Substitutions in a minibinder against a Reichenbachiella PadR-like transcriptional regulator

Target, a PadR-like family protein from Reichenbachiella: MKGSNLGEFQEVVLLSILILDDEAYGLKIQQELSSRLKRTLSRGALHTALTRLEEKGFITSHTGGATAERGGRRKRYYTLTNAGKEALKQARELRDEMWSLIPKLSLS

Starting binder, 90 residues: MSDKEREKLLEEAIEAYKEAKKEVKDEEAKEFALAILALIKIIAEDPDYLKDGDFEKESKELREEYKKIIKKFPNEKLKELMKIFLKLLQ

In silico complex, binder last:
């Protein structure tokens, strides 16, 4: 069902990967999310979420190849699949619909 | 340990995790395998995490939990995952 495929944390992880574009590796994703959430994000929790999202088919990953340069270390980069992008769109559409149904006085 | 050696161990850990997940039926054991892999991924990307106080606590808890899990749900791929983790501590 719409929205049932993503938890709130999974959603922001996917958004962070899109924001980082071609720089979306674990440490950078952790830094981006920690900054946005204004708290220290557990690196273990992040990598657990990344693995689960990959198992669901919402992201793929690759290690930077022989030509990759990253301070002497190869990085594992993440990108959204079409299924991951669709899951994000559906979650946003559900929220937008529900927001539009709120009586205006209820938020005042 | 070199960055190339860590990367090789990470790839081995990913394969062992996939096989352990297929072989182990218990969800607690699957979650434990995922926890091992998460730490291995962090160390492979950032070996300085080995010196972090958060890692020391996480490592101790992981090793204590391993003793419980492996007795209840013996599995060679789960043992292989733990061996890879322990090699990264060297």
């Amino acid at each position: 069902m719409k929205g049932s495929n993503l938890g709130e944390f999974q959603e922001v992880v996917l958004l962070s990967i899109l924001i980082l574009d071609d720089e979306a590796y674990g440490l950078k994703i952790q830094q981006e999310l920690s900054s946005r959430l204004k708290r220290t994000l557990s690196r273990g929790a992040l990598h657990t979420a990344l693995t689960r999202l990959e198992e669901k088919g919402f992201i793929t990953s690759h290690t930077g190849g022989a030509t990759a340069e990253r301070g002497g270390r190869r990085k594992r980069y993440y990108t959204l699949t079409n299924a991951g992008k669709e899951a994000l769109k559906q979650a946003r559409e559900l929220r937008d619909e529900m927001w539009s149904l709120i009586p205006k006085l209820s938020l005042s | 340990m070199s960055d190339k050696e860590r990367e090789k161990l990470l790839e081995e850990a990913i394969e062992a995790y996939k096989e352990a997940k297929k072989e182990v039926k218990d969800e607690e054991a699957k979650e434990f395998a995922l926890a091992i892999l998460a730490l291995i991924k962090i160390i492979a990307e950032d070996p300085d995490y080995l010196k972090d106080g958060d890692f020391e606590k996480e490592s101790k808890e992981l090793r204590e939990e391993y003793k419980k899990i492996i007795k209840k749900f013996p599995n060679e791929k789960l043992k292989e995952l733990m061996k890879i983790f322990l090699k990264l501590l060297q």

All structures and binding effects described here were computed, and none was measured.

The site centered on a target helix carrying R43, G44, H47, T48, T51, R52 and E55. It also included target G26 and L27 and a basic stretch containing R73, R74 and R76. Binder helix 2 lay against the central helix, while binder helix 1 reached the basic stretch at one end and target E55 at the other. All substitutions were in the binder, each made on the best design so far, called the working design.

1. E11D+K21N changed two helix 1 residues that formed salt bridges, E11 with target R76 and K21 with target E55. What the pair did to predicted binding was leave it about as it was, and the starting sequence remained the working design. D11 had no lasting contact, and N21 only grazed target E55. The shorter side chains gave up both bridges at little cost, suggesting that neither was essential.

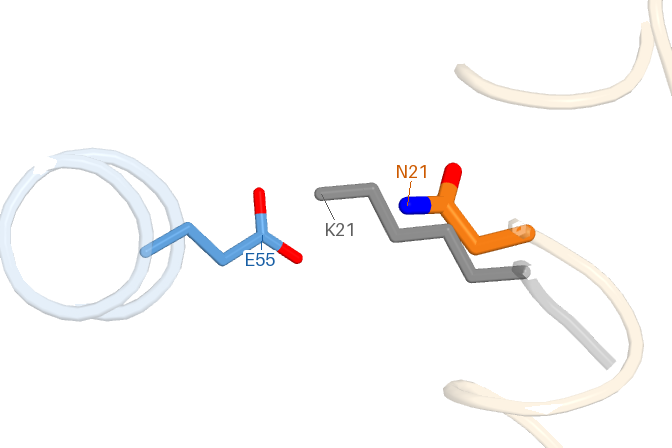
K21N beside target E55, with the old side chain in gray, the new one in orange and the target residue in blue. Dashes in these pictures mark polar contacts in a single prediction; only those that persist from model to model count as bonds in the text.

2. D46L replaced an aspartate in the loop after helix 2 that lay against target R43 and formed a salt bridge with it. In simulations of the complex, the variant was predicted to bind far less favorably than the working design and was dropped. It could not be placed reliably on the target. Leucine is close to aspartate in size but uncharged, so loss of the pairing with arginine was a likely cause.

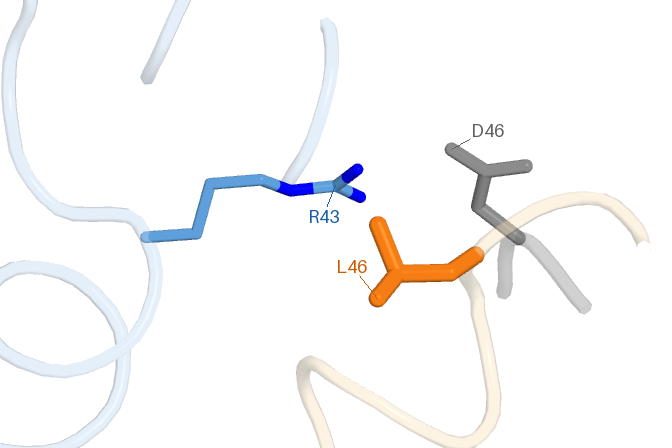
D46L near target R43, with the variant overlaid on the earlier design's pose.

3. A38F put an aromatic ring on helix 2, where alanine rested against target H47. Its predicted effect on binding: a large impairment, so A38 stayed. No dependable binding arrangement emerged. A methyl group lets two helices approach closely, and phenylalanine probably needed more room than this spot offered.

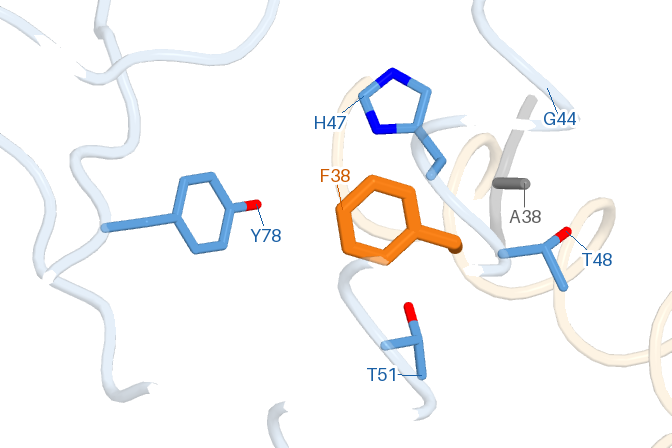
A38F among target G44, H47, T48, T51 and Y78.

4. E7L+L34Y altered both contacting helices. Binder E7 had formed a salt bridge with target R74, and L34 had nestled against target T48, T51 and R52. The pair weakened predicted binding greatly and was discarded. The position of the binder became uncertain. The lost charge, the added bulk or both could have been responsible.

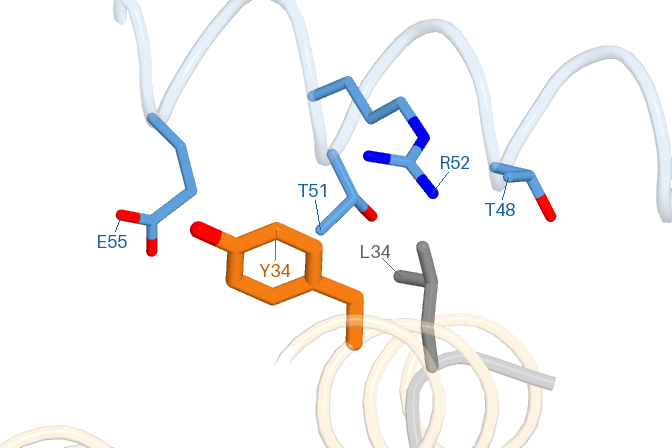
L34Y, from E7L+L34Y, with target T48, T51, R52 and E55.

5. L34Y alone changed the leucine lying against target T48, T51 and R52, leaving binder E7 intact. In the modelled complex, this variant bound far less favorably than the working design, and leucine was retained. Again there was no trustworthy placement. Tyrosine was therefore enough to do the damage, probably because its long, rigid ring fitted poorly between the threonines and the arginine. The cost of E7L itself remained unknown.

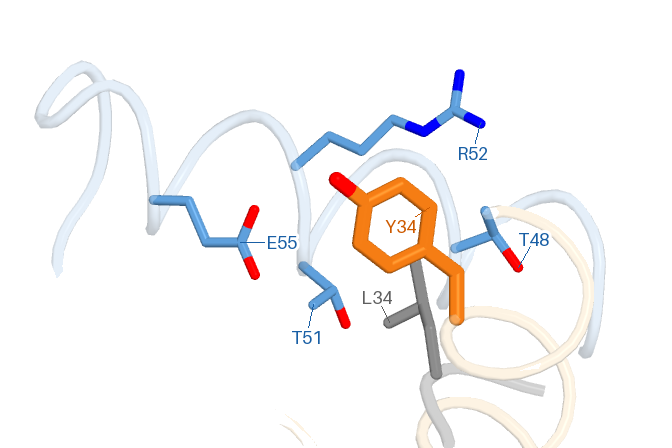
The single substitution L34Y with target T48, T51, R52 and E55.

6. L10Y+L34H replaced a helix 1 leucine that only brushed target R76, along with the leucine facing target T48, T51 and R52. The computed verdict: probable impairment, and neither was kept. The complex was too uncertain to assign new contacts. Histidine, like tyrosine, is flat and more polar than leucine, which fitted a preference for an aliphatic residue at position 34, although L10Y may have contributed.

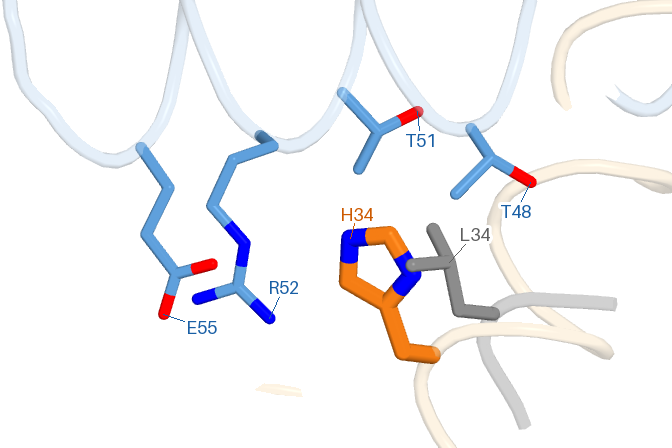
L34H with target T48, T51, R52 and E55.

7. I42V removed one carbon from a helix 2 side chain that touched target R43 and H47. What it did to predicted binding was strengthen it, and the variant became the working design. V42 kept both partners. In addition, binder A38 now reached target T48, and binder E45 hydrogen-bonded to target H47. The smaller hydrophobic residue probably let the helix settle closer.

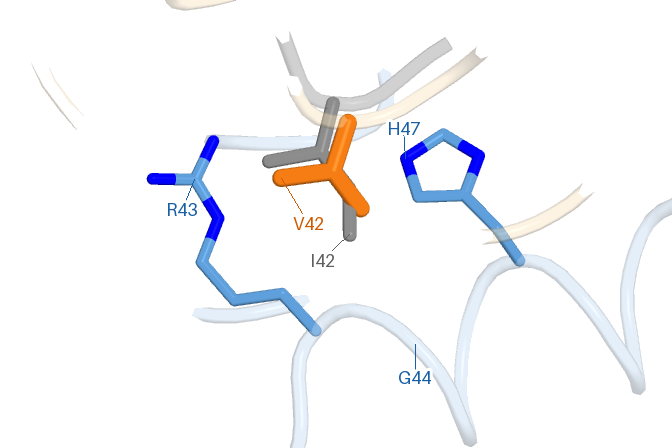
I42V beside target R43, G44 and H47.

8. D46L was made again, now alongside V42, where binder D46 still formed its salt bridge with target R43. In the modelled complex, the variant bound much less favorably than the working design and was set aside. No clear docking emerged. The same result in two backgrounds supported a need for negative charge here.

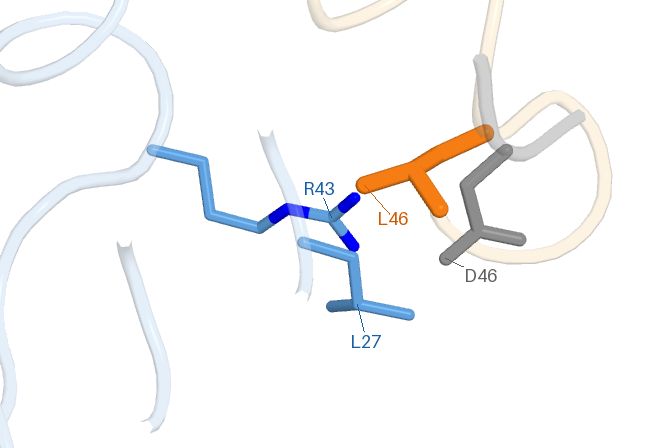
D46L superimposed on the earlier design's pose, with target L27 and R43.

9. K4E+D54E changed a binder residue in helix 1 and another in helix 3, neither in steady contact with the target. The prediction for binding: probable improvement, and both were carried forward. The new glutamates made no steady contact either, so the contacts did not explain the gain. K4E made the binder more negative, which might have suited this arginine-rich site, but neither substitution was tested alone.

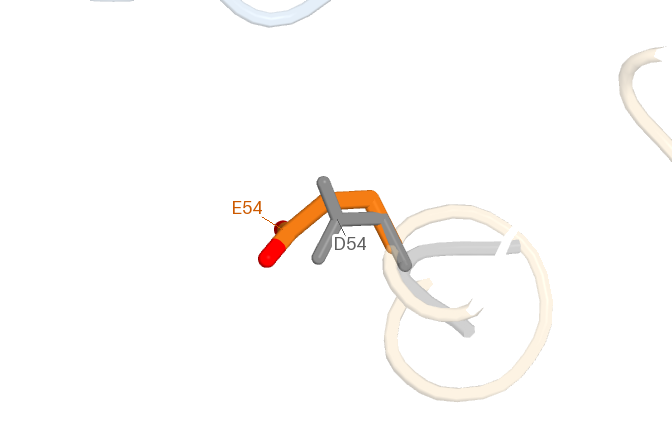
Binder substitution D54E, with no target residue near enough to draw.

10. K21H+V42D replaced the lysine paired with target E55 and the valine seated against target R43 and H47. Together they sharply weakened predicted binding and were not kept. The binder had no well-defined position on the target. Since the K21 bridge had been dispensable in design 1, V42D was the likelier cause. Burying a carboxylate means stripping water from it, which can be costly even beside an arginine.

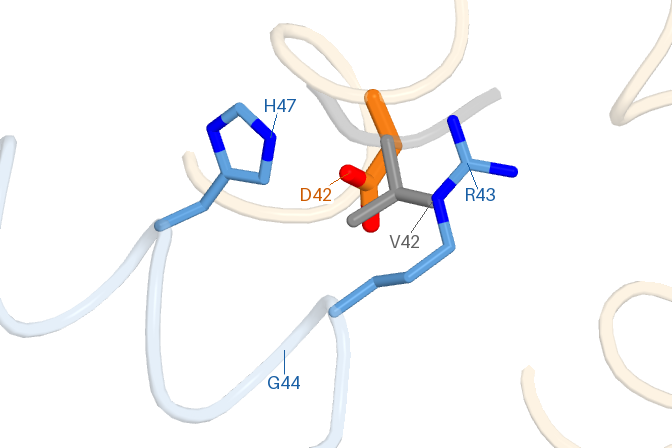
V42D beside target R43, G44 and H47.

11. D3E+L39F lengthened a helix 1 aspartate that bridged to target R73 and enlarged a helix 2 leucine that skimmed target G44. In simulations of the complex, the variant was predicted to bind less favorably than the working design and was dropped. E3 still lay against R73 but traded the salt bridge for a hydrogen bond to the backbone of target R74. F39 made no persistent contact, while binder D46 gained packing against target R43. Either the lost bridge or a poorly accommodated ring could have accounted for the decline.

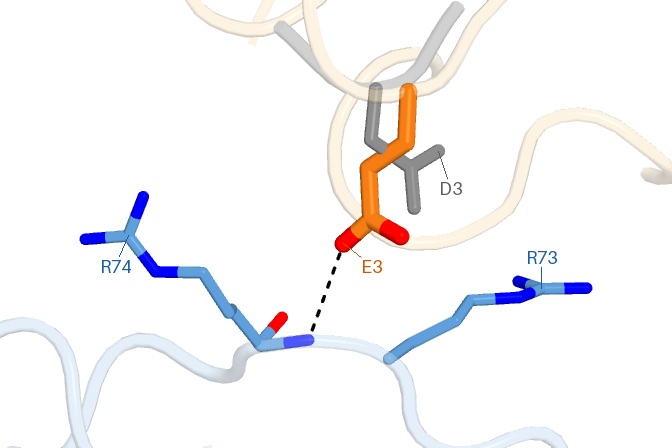
D3E with target R73 and R74.

12. D46E extended the loop aspartate, which by then paired with both R43 and R70 of the target. Its expected effect on binding: a probable wash, so D46 stayed. E46 kept the bridge to R43 and lay against target L27 and R43, but no longer engaged R70. Set beside the leucine results, this suggested that charge mattered more here than exact length.

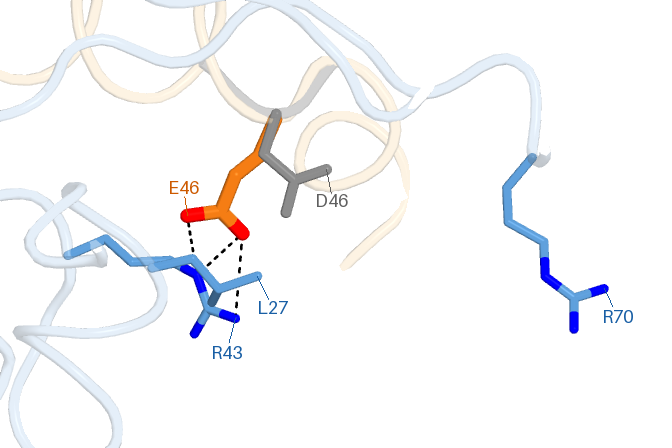
D46E with target L27, R43 and R70.

13. Y17K+A38Q+E58Y touched three binder helices. Y17 had hydrogen-bonded to target E55, A38 had sat against target G44, H47 and T48, and E58 had hydrogen-bonded to target S42. What the set did to predicted binding was weaken it severely, and it was discarded. No reliable complex was obtained. Crowding by glutamine would have been consistent with A38F, but the other two substitutions could not be excluded.

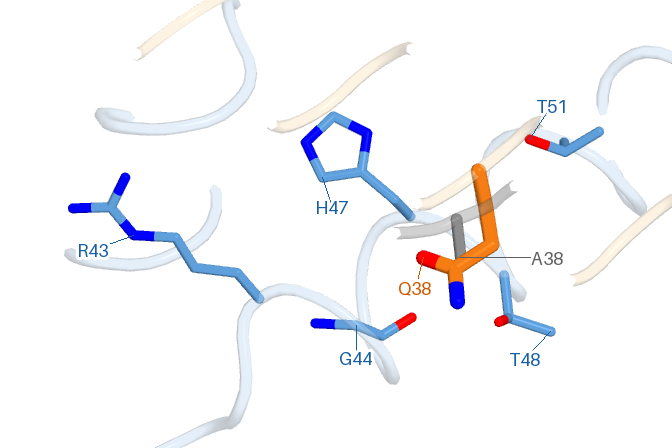
A38Q among target R43, G44, H47, T48 and T51.

14. Y17N+E45W+D46W replaced three polar contacts. Y17 had bonded to target E55, E45 at the end of helix 2 to target H47 and the backbone of G26 and L27, and D46 to target R43 and R70. In simulations, the variant was predicted to bind far less favorably than the working design and was not kept. Its placement was unresolved. Losing the acid at position 46 was a plausible cause, and two adjacent tryptophans may also have crowded the site.

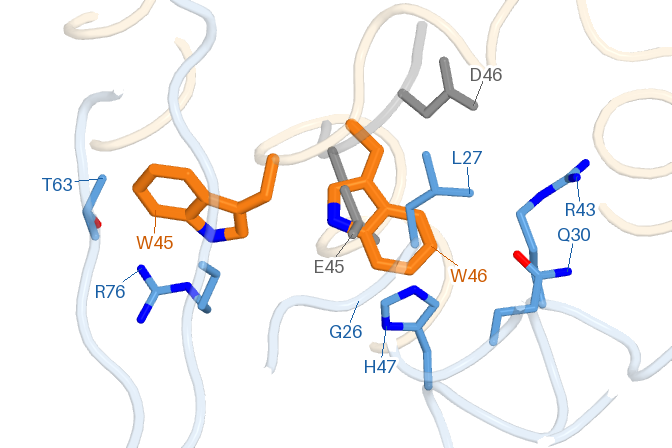
E45W and D46W with target residues including G26, L27, R43, H47 and R76.

15. L34I+A35L changed neighbors on helix 2, the leucine against target T48, T51 and R52 and an alanine with no steady contact. The predicted result: probable impairment, leaving the working design unchanged. I34 kept T51 and R52 but lost T48, which L35 only grazed. Binder E11 and K41 gained salt bridges to target R76 and E54, respectively, and binder K21 packed against target E55, without making up the loss. Isoleucine branches nearer the backbone and may have filled the space less well, though its effect was not separated from that of A35L.

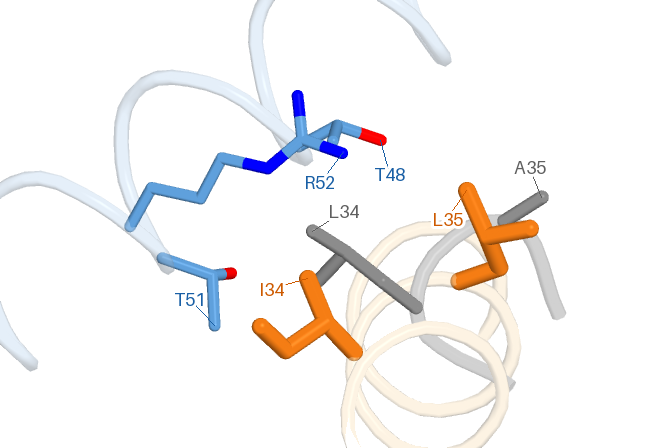
L34I and A35L facing target T48, T51 and R52.

16. R6Y+D26S+E45L replaced a helix 1 arginine close to the like-charged target R73, a loop aspartate with no steady contact, and the glutamate bonded to target G26, L27 and H47. The set greatly strengthened predicted binding, and all three entered the working design. Y6 lay against target R73, L45 rested on target H47 and R76, and S26 made no steady contact.

The backbone of binder I43 and A44 gained hydrogen bonds to target R73, and binder D3 bridged to target R74, while binder Y49 lost its contact with target R43. Tyrosine probably replaced repulsion with a surface for the arginine to lie on, and leucine's packing may have outweighed the lost hydrogen bonds. This design alone could not divide the credit.

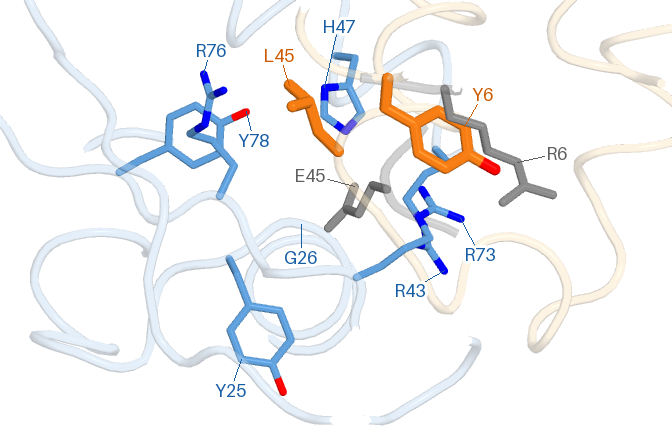
E45L and R6Y with target residues including G26, H47, R73, R76 and Y78.

17. L45T put a shorter, polar side chain where leucine touched target H47 and R76. In the modelled complex, the variant bound far less favorably than the working design, so L45 stayed. T45 only brushed target R74 and R76. Binder Y49 regained target R43, but binder Y6, I43 and A44 all lost their contacts with target R73. Leucine thus appeared both to supply its own packing and to hold the arrangement around R73.

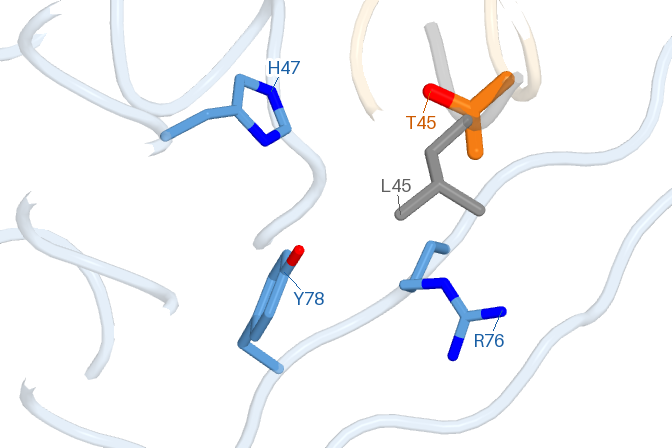
L45T with target H47, R76 and Y78.

The best design overall was design 16, which carried K4E+R6Y+D26S+I42V+E45L+D54E. It was predicted to bind far better than the start, with a confidently modelled interface.

Final binder: MSDEEYEKLLEEAIEAYKEAKKEVKSEEAKEFALAILALIKVIALDPDYLKDGEFEKESKELREEYKKIIKKFPNEKLKELMKIFLKLLQ

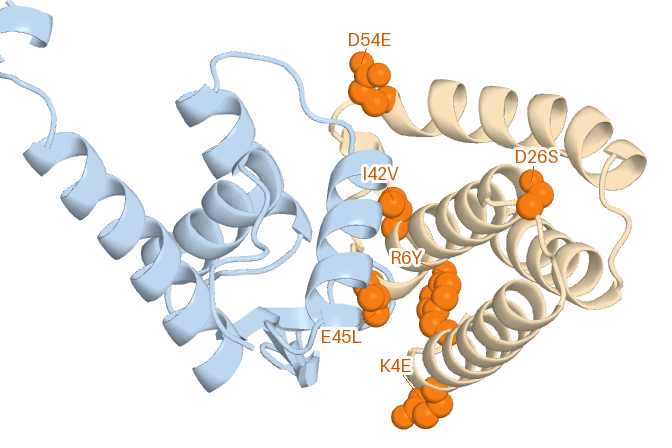
The whole final complex, with the target in pale blue, the binder in pale orange and side chains that differ from the start as orange spheres.

The predictions favored a closely fitting aliphatic face on binder helix 2: leucine at 34 against target T48, T51 and R52, alanine at 38 against H47 and T48, valine at 42 against R43 and H47, and leucine at 45 against H47 and R76. Beside it they favored an acid at binder position 46, either aspartate or glutamate, to pair with target R43. The best design also met target R73 and R74 with tyrosine at 6 and acids at 3 and 7, although their separate contributions were not established. The salt bridges from binder positions 11 and 21 appeared dispensable.

The predictions most clearly disfavored tyrosine at 34, phenylalanine at 38, threonine at 45 and leucine in place of the acid at 46. Combined substitutions also cast doubt on histidine or isoleucine at 34, glutamine at 38, aspartate at 42 and tryptophans at 45 and 46.